Target, a beta family protein from Gammaproteobacteria (possibly a single domain of it): MSQHQYYPQLKWKPAEYESLMLLDQTTLSGFTPIITIPDIDWDYENECYKKSLSSYLSDFGINLAASWKANRPVLLDVKYLDKHGSSRHHPLDMCIQDARVNGKEIIPVVSPAYSQTIYMLFNAT

Starting binder, a nanobody numbered sequentially along its chain: DVQLQESGGGLVQAGGSLRLSCAASGSVSSFYSMGWWRQAPGKEREFVARIYDSGKINLADSVKGRFTISIDSAENTLALQMNRLKPEDTAVYYCFAIDSGLYWGQGTQVTVSS

The two are predicted to dock like this:
């Protein structure tokens, strides 16, 4: 209660996440972004999503590492992508592990729509 | 539990080529991403190359045009073809794979002599 972090909401779009790389260390020490990845665009003419989940999430870890220079985790919400996932290729796992390969940690945004197993794994520390 | 095993490392003259392979205990086509990192003595680890199940490829700028990453379905391996090798490519090369977890191999040494 006596210690605060600022939690700005950002969409995972280049214009928003690229702004993070411009922040100095004093500013970075004061906030942790909550990043929401938007849904994949729908192609109304062809009645399908414009990208596969894997194509859409490609480069997530590289772009996060280039943009978020602090060593602290970011908060990540992938709720709009759950419908595209499977037990082997869940969008949250894909993002977490891709970030980890690039030296960045994710704290998932917890909701009733997410598996309790994922929540418990990332809250065990 | 996925196990990864690198092979193909060794000593090569500058300008030479090597092909690294990474075998997985499961099907390599089942991962959404596989790739390579490397670490030279006394340096931080460095991204080299990655392939996604979408077919998208990322290469580090330092290896672009010299290294090629691919899936060899017949051998069930991830491959890294390394051409025009330089002394600065000397490192331990680690394979990684991602599905619901992140898995690493134990590494293979590549040494490029001048």
């Amino acid at each position: 209660m006596s210690q605060h972090q600022y939690y700005p909401q950002l969409k995972w779009k280049p214009a928003e996440y690229e702004s993070l790389m411009l922040l100095d260390q004093t500013t970075l020490s004061g906030f942790t972004p909550i990043i929401t990845i938007p849904d994949i665009d729908w192609d109304y003419e062809n009645e399908c999503y414009k990208k596969s989940l894997s194509s859409y999430l490609s480069d997530f870890g590289i772009n996060l590492a280039a943009s978020w220079k602090a060593n602290r985790p970011v908060l990540l919400d992938v709720k709009y992508l759950d419908k595209h996932g499977s037990s082997r290729h869940h969008p949250l796992d894909m993002c977490i592990q891709d970030a980890r390969v690039n030296g960045k940690e994710i704290i998932p945004v917890v909701s009733p729509a997410y598996s309790q197993t994922i929540y418990m794994l990332f809250n065990a520390t | 539990d996925v196990q990864l095993q690198e092979s193909g490392g060794g000593l090569v003259q500058a300008g030479g080529s090597l092909r690294l392979s990474c075998a997985a205990s499961g099907s390599v086509s089942s991962f959404y991403s596989m790739g390579w990192w490397r670490q030279a003595p006394g340096k931080e680890r460095e991204f080299v190359a990655r392939i996604y199940d979408s077919g998208k490829i990322n290469l580090a700028d330092s290896v672009k045009g010299r290294f090629t990453i691919s899936i060899d379905s017949a051998e069930n391996t991830l491959a890294l073809q390394m051409n025009r090798l330089k002394p600065e490519d000397t490192a331990v090369y680690y394979c990684f794979a991602i599905d619901s977890g992140l898995y690493w191999g134990q590494g293979t040494q590549v040494t490029v002599s001048s």

The target's site is mostly helical, comprising Ser54, Ser55, Leu57, Ile62, Asp93, Met94, Gln97, Asp98, Arg100, Val101 and Asn102, with loops adding Ser58, Asp59, Ser87, Arg88 and His89. All structures and outcomes here are computed rather than measured, and real binding may differ. Each round changes the parent sequence, the best design so far. Changed residues are always the binder's, and the partners they touch are the target's.

The first round is Ser54Thr/Ser100His/Gly101Asn. The binder's Ser54, in CDR2, rests against the target's Ser54 and Ser55. In CDR3, Ser100 grazes Arg88, Asp93 and Gln97, and Gly101 grazes Gln97. What is your call: keep, cut or indifferent?

Keep; predicted binding improves greatly, and this becomes the parent sequence. Thr54 and Asn101 touch what their predecessors did. His100 lies against Arg88 and hydrogen-bonds to Asp93, to the Ser87 backbone and, through its own backbone, to Gln97. Its larger polar ring probably fills space that serine could not, though no change is tested alone. The gain comes despite the binder's Asp99 losing a salt bridge to Arg88.

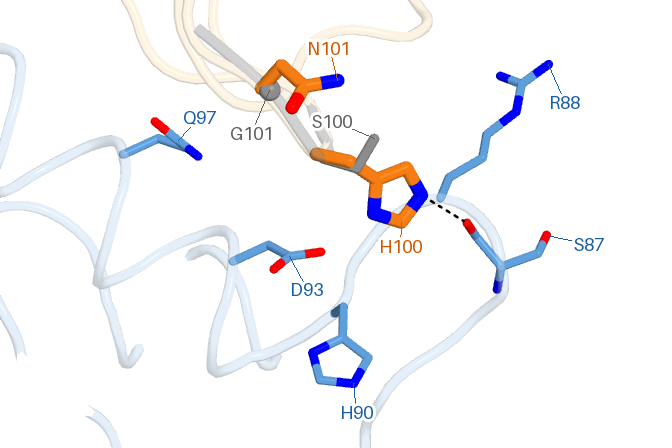
Ser100His and Gly101Asn near the target's Ser87, Arg88, Asp93 and Gln97, with old side chains gray, new ones orange and target residues blue. Here and below, any dashes link polar atoms that lie close in one sampled model; the text goes by what most predictions agree on, which may be fewer bonds.

Next comes Tyr32Gln/Arg50Leu. Tyr32, in CDR1, touches Ser54, His89 and Met94 and hydrogen-bonds to the backbone of Leu57 and Ser58. Arg50, in CDR2, forms a salt bridge with Asp98. What is this likely to do to binding?

Likely diminish it sharply, as the prediction finds no reliable placement for the binder. Glutamine lacks the ring's broad surface and leucine cannot pair with a carboxylate, so either could be responsible.

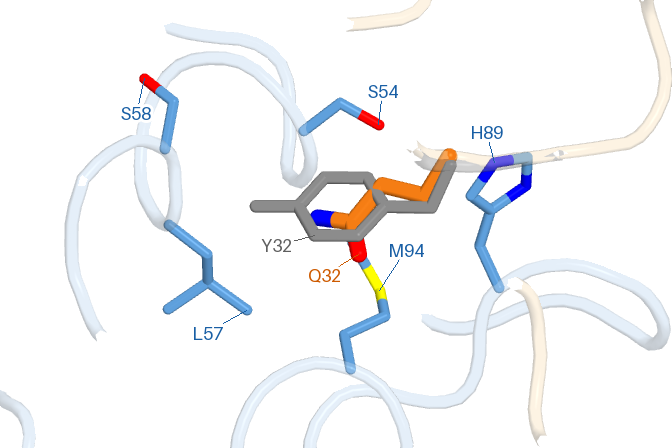
Tyr32Gln overlaid on the parent's pose, near the target's Ser54, Leu57, Ser58 and Met94.

In Phe31Tyr/Thr54Gly/Leu102Pro, Phe31 has no steady partner, Thr54 meets Ser54 and Ser55, and CDR3's Leu102 lies against Gln97, Arg100 and Val101. What consequence does this have for binding?

Predicted binding becomes much weaker, with no dependable pose. Glycine removes a contacting side chain, while proline shortens the reach toward the target's helix and may distort CDR3.

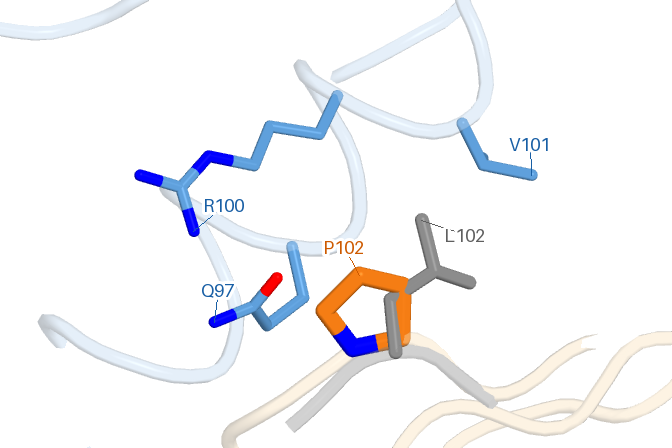
Leu102Pro overlaid on the parent's pose, near the target's Gln97, Arg100 and Val101.

Consider Ser30Asp/Phe96Tyr/Asp99Phe. CDR1's Ser30 only brushes Arg88, while in CDR3 Phe96 rests on Val101 and Asp99 skims Asp93 and Gln97. If we swap these in, does the binder hold on any differently?

Yes, it is predicted to hold on better, and becomes the parent sequence. Asp30 forms a salt bridge with Arg88, Tyr96 stays on Val101, and Phe99 just reaches Arg88. Elsewhere the binder's Arg50 gains a hydrogen bond to Asn102, while His100 loses its bond to Asp93. The restored charge pairing with Arg88 is a plausible contributor.

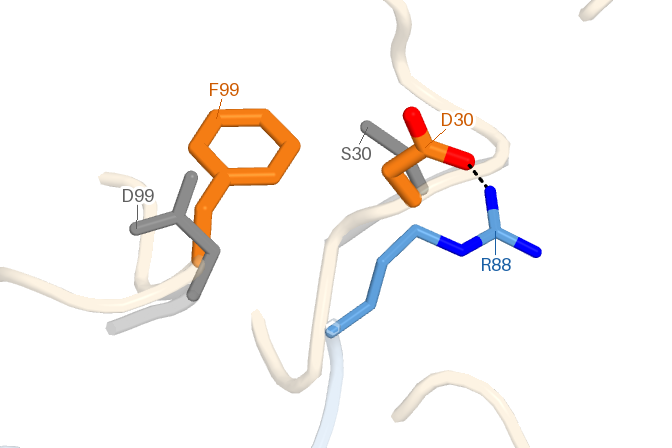
Ser30Asp and Asp99Phe beside the target's Arg88.

Asp30Tyr/Tyr32Met/Arg50Leu alters the residues that pair with Arg88, lie between Ser54 and Met94, and bond to Asn102, respectively. Might this variant be expected to bind more poorly?

Yes, far poorer binding is expected, and the pose is uncertain. The replacements can supply neither the salt bridge nor the side-chain hydrogen bonds of Tyr32 and Arg50. Arg50Leu again accompanies a change at 32, so their effects remain entangled.

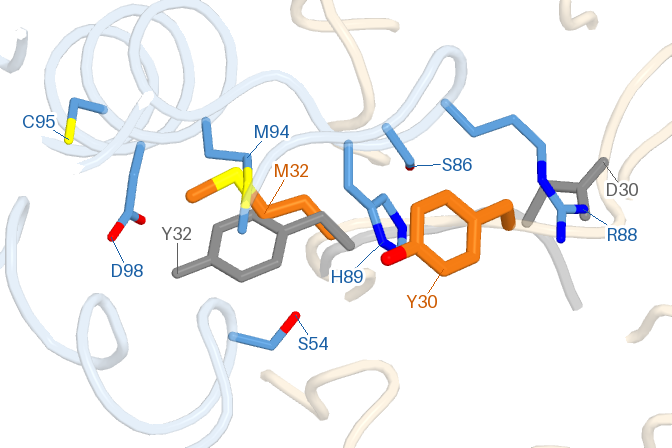
Tyr32Met and Asp30Tyr overlaid on the parent's pose, near the target's Ser54, Arg88, His89 and Met94.

Now take Phe31Leu/Tyr52Phe/Leu102Tyr. Phe31 grazes His89, and CDR2's Tyr52 rests on Ser58 and hydrogen-bonds to the Asp59 backbone. Leu102 sits on its helical patch, now with a backbone bond to Gln97. Does the variant retain less affinity than the parent sequence?

Yes, much less is predicted, and no convincing complex emerges. Phenylalanine lacks the hydrogen-bonding hydroxyl, and tyrosine may be too bulky at 102.

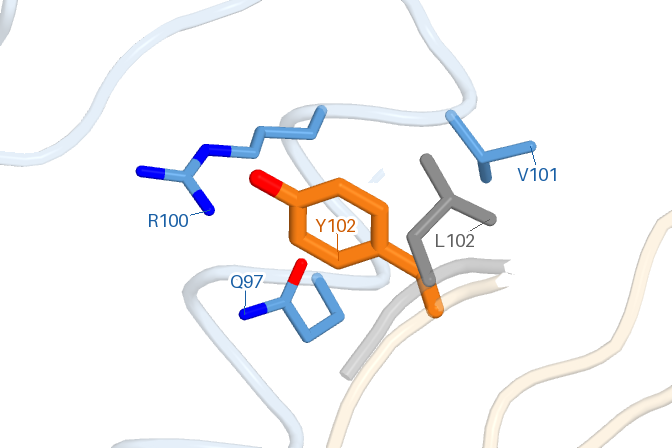
Leu102Tyr overlaid on the parent's pose, near the target's Gln97, Arg100 and Val101.

Asp30Leu/Phe31Leu/Leu102Tyr repeats the changes beside His89 and the Gln97 to Val101 patch, this time also replacing Arg88's salt-bridge partner. Keep, cut or indifferent?

Cut; predicted binding worsens greatly, without a settled pose. Keeping Tyr52 does not rescue the repeated pair, although the lost charge at 30 could also explain the result.

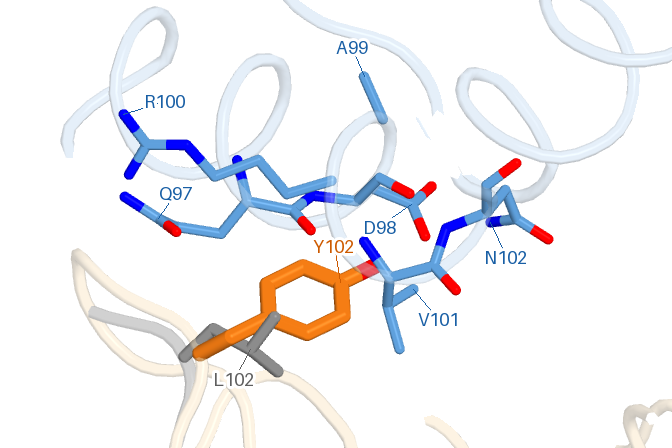
Leu102Tyr overlaid on the parent's pose, beside the target's Gln97 through Asn102.

With Tyr52Gly/Tyr96Ile, the residues concerned are the ring against Ser58 and Asp59 and the ring against Val101. What is the likely effect on binding?

Binding is predicted to fall steeply, and the binder cannot be placed with confidence. Glycine removes both surface and hydroxyl, and branched isoleucine may cover Val101 less well than a flat ring.

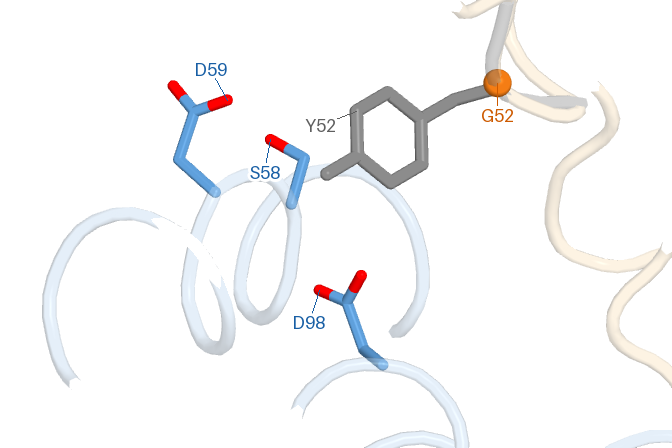
Tyr52Gly overlaid on the parent's pose, near the target's Ser58, Asp59 and Asp98.

The next round is Asp30Asn/Asp53Tyr/Tyr96Ile. Asp30 pairs with Arg88, CDR2's Asp53 hydrogen-bonds to the target's Ser54, and Tyr96 covers Val101. What follows for binding?

Modelled binding becomes much weaker, with the pose unresolved. Asparagine keeps aspartate's shape but not its charge, tyrosine may crowd position 53, and Ile96 is again a suspect.

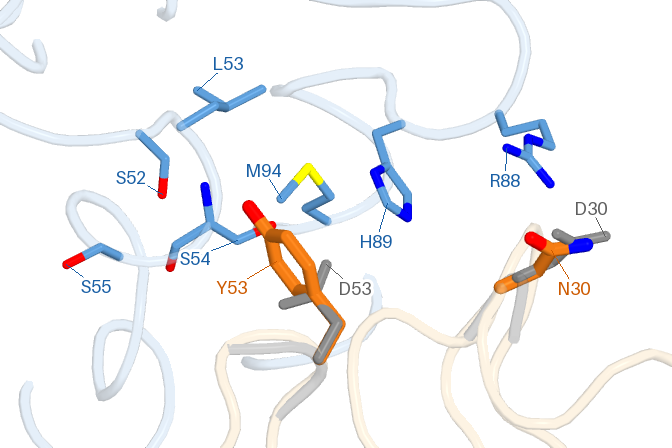
Asp53Tyr and Asp30Asn overlaid on the parent's pose, near the target's Ser54, Arg88 and His89.

Asn58Thr/Leu102Pro changes a CDR2 residue that only skims Asp59, along with the leucine on Gln97, Arg100 and Val101. Does the binder hold on any differently?

Yes, it is predicted to lose much of its hold, leaving no trustworthy pose. Because Asn58 makes so little contact in this parent, proline is the likelier cause.

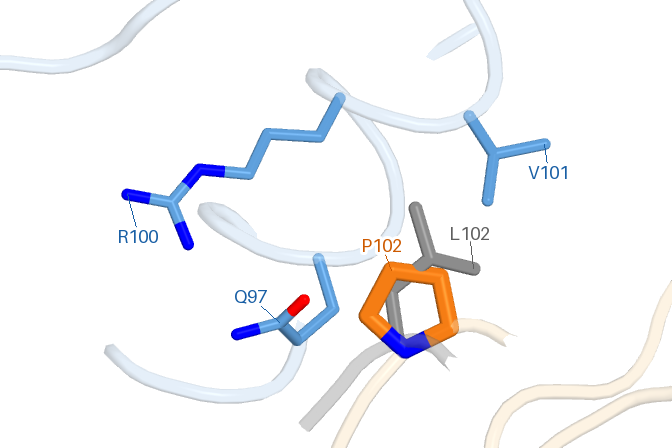
Leu102Pro near the target's Gln97, Arg100 and Val101.

In Lys56Met/His100Gln/Leu102His, CDR2's Lys56 forms a salt bridge with Asp59, His100 engages Arg88 and the Ser87 backbone, and Leu102 covers its usual patch. Might poorer binding be expected?

Yes, far poorer, and the predicted arrangement is unreliable. The variant gives up a positive charge, a ring against Arg88 and a nonpolar side chain beside Val101, any of which might matter.

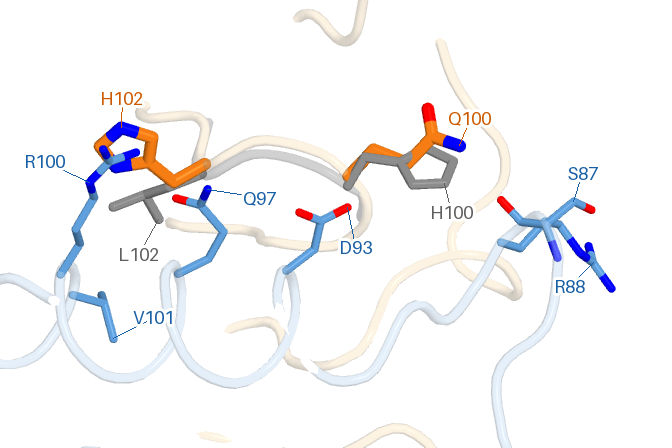
Leu102His and His100Gln overlaid on the parent's pose, near the target's Ser87, Arg88, Gln97 and Val101.

Then comes Lys56Asp/Tyr96Phe/Phe99Asp, where Lys56 pairs with Asp59, Tyr96 lies on Val101 and Phe99 brushes Arg88. Does this retain less affinity than the parent sequence?

Yes, far less by prediction, with no clear binding mode. Phe96 and Asp99 both occur in earlier, well-placed designs, so suspicion falls on Asp56, which would face the target's Asp59 with a like charge.

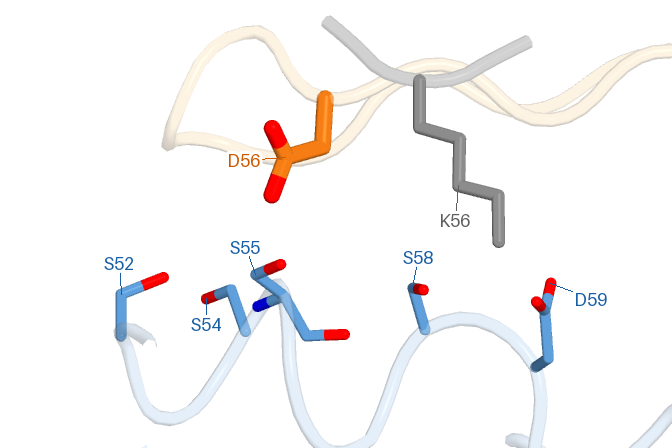
Lys56Asp near the target's Ser55, Ser58 and Asp59.

Tyr32Phe/Tyr52Phe/Asp53Ile involves side chains that hydrogen-bond to the target: Tyr32 to the Leu57 and Ser58 backbone, Tyr52 to the Asp59 backbone, and Asp53 to Ser54. Would you keep it, cut it or call it even?

Cut it; predicted binding is much worse. Phe32 touches Ser54, Leu57, Ser58, Met94 and Asp98, Phe52 stays on Ser58, and Ile53 only grazes Ser54 and His89. Their hydrogen bonds are gone, and the binder's His100 slips off Arg88. Nonpolar contact apparently cannot substitute for polar groups along this stretch.

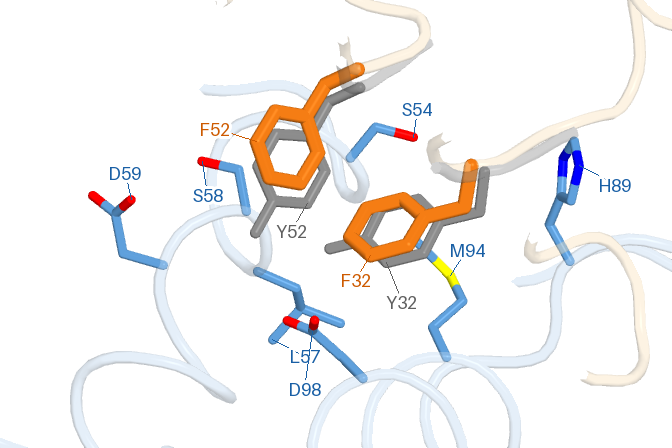
Tyr32Phe and Tyr52Phe near the target's Leu57, Ser58, Asp59 and Met94.

Tyr32Phe/Asp53Asn/Leu102Val revisits the residues bonded to the Leu57 and Ser58 backbone and to Ser54, together with the leucine spanning Gln97, Arg100 and Val101. What is it likely to do?

Likely diminish binding, though the predicted loss is smaller than in the previous round. Asn53 preserves the bond to Ser54, but Phe32 again lacks tyrosine's hydrogen bonds. The shorter Val102 reaches only Val101, with which the binder's Trp104 loses contact. Both the hydroxyl and leucine's length probably count.

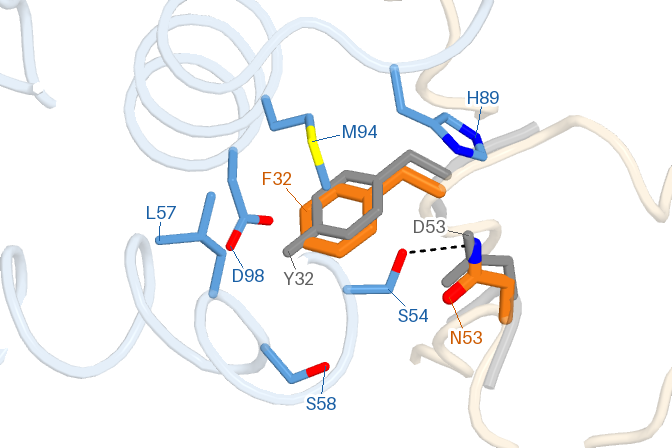
Tyr32Phe and Asp53Asn near the target's Ser54, Leu57, Ser58 and Met94.

Asp30Ser/Tyr96Phe/His100Ser restores starting residues where the parent pairs with Arg88, covers Val101 and engages Ser87 and Arg88. What is the consequence for binding?

Predicted binding becomes weaker. Ser30 touches Arg88 without a salt bridge, Phe96 still covers Val101, and Ser100 merely skims Asp93 and Gln97. The binder's Tyr32, Arg50 and Leu102 also lose hydrogen bonds. This supports a joint role for Asp30 and His100 at the target's loop, without separating them.

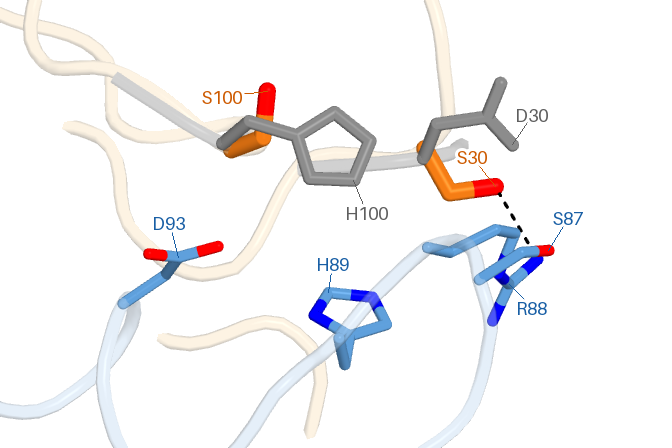
His100Ser and Asp30Ser near the target's Ser87, Arg88, His89 and Asp93.

In Phe99Tyr/Asn101Gly, both old residues make only glancing contact, Phe99 with Arg88 and Asn101 with Gln97. If we swap these in, does the hold change?

Yes, the binder is predicted to hold on better, and this becomes the parent sequence. Tyr99 settles against Arg88. The backbones of Gly101 and His100 hydrogen-bond to Asp93, and His100 gains a bond to the Arg88 backbone, while Leu102 loses its bond to Gln97. Glycine's flexibility may let CDR3 sit closer, but Gly101 makes no such bond in the starting design, so its neighbours probably matter.

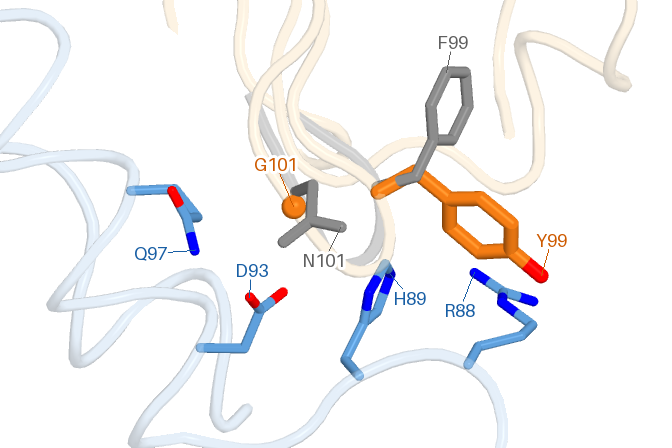
Phe99Tyr and Asn101Gly near the target's Arg88, Asp93 and Gln97.

Consider Ile98Leu/Tyr99Leu/Leu102Pro. CDR3's Ile98 lies against Gln97, Asp98 and Val101, Tyr99 against Arg88, and Leu102 against Gln97, Arg100 and Val101. Might this be expected to bind more poorly?

Yes, much poorer binding is expected, with no secure pose. Every variant carrying Pro102 fares this way, though the lost ring at 99 and altered branching at 98 may contribute.

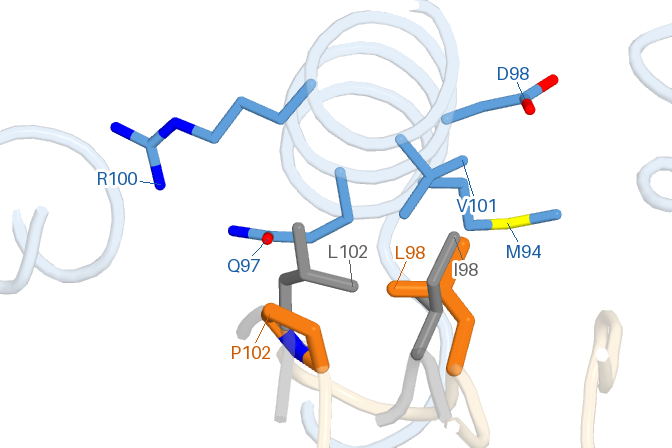
Ile98Leu and Leu102Pro overlaid on the parent's pose, near the target's Gln97, Asp98, Arg100 and Val101.

The best design carries Ser30Asp/Ser54Thr/Phe96Tyr/Asp99Tyr/Ser100His relative to the start, and has a confidently modelled interface and far better predicted binding.

Its sequence is: DVQLQESGGGLVQAGGSLRLSCAASGSVSDFYSMGWWRQAPGKEREFVARIYDTGKINLADSVKGRFTISIDSAENTLALQMNRLKPEDTAVYYCYAIYHGLYWGQGTQVTVSS

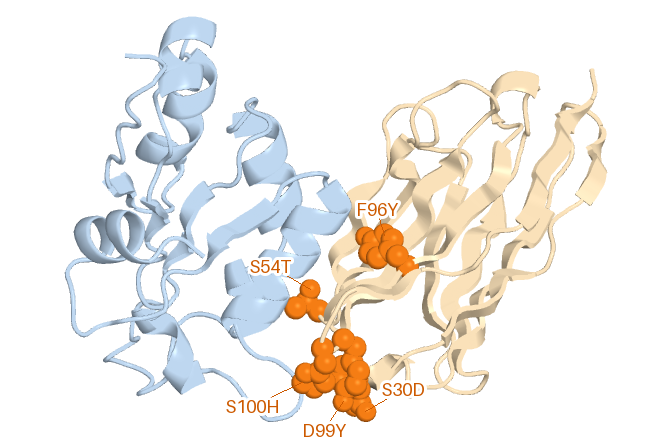
The final complex, with the target pale blue, the binder pale orange and side chains that differ from the start as orange spheres.

Since changes always come in groups, the preferences for single positions are inferences. Around the target's Arg88 and Asp93, the predictions favor a negative charge at binder position 30, tyrosine at 99, histidine at 100 and glycine at 101. From the target's Ser54 to Asp59, they favor polar partners: tyrosines at 32 and 52 to bond to the backbone, a small hydrogen-bonding residue at 53, and a positive charge at 56. The helix around the target's Val101 suits a ring at 96, isoleucine at 98 and leucine at 102, supported by the binder's framework Trp37 and Arg45, with Arg50 reaching the target's Asn102. The predictions argue against removing the hydroxyls at 32 and 52, placing an acid opposite Asp59, or replacing Leu102 with proline, a shorter side chain or a ring.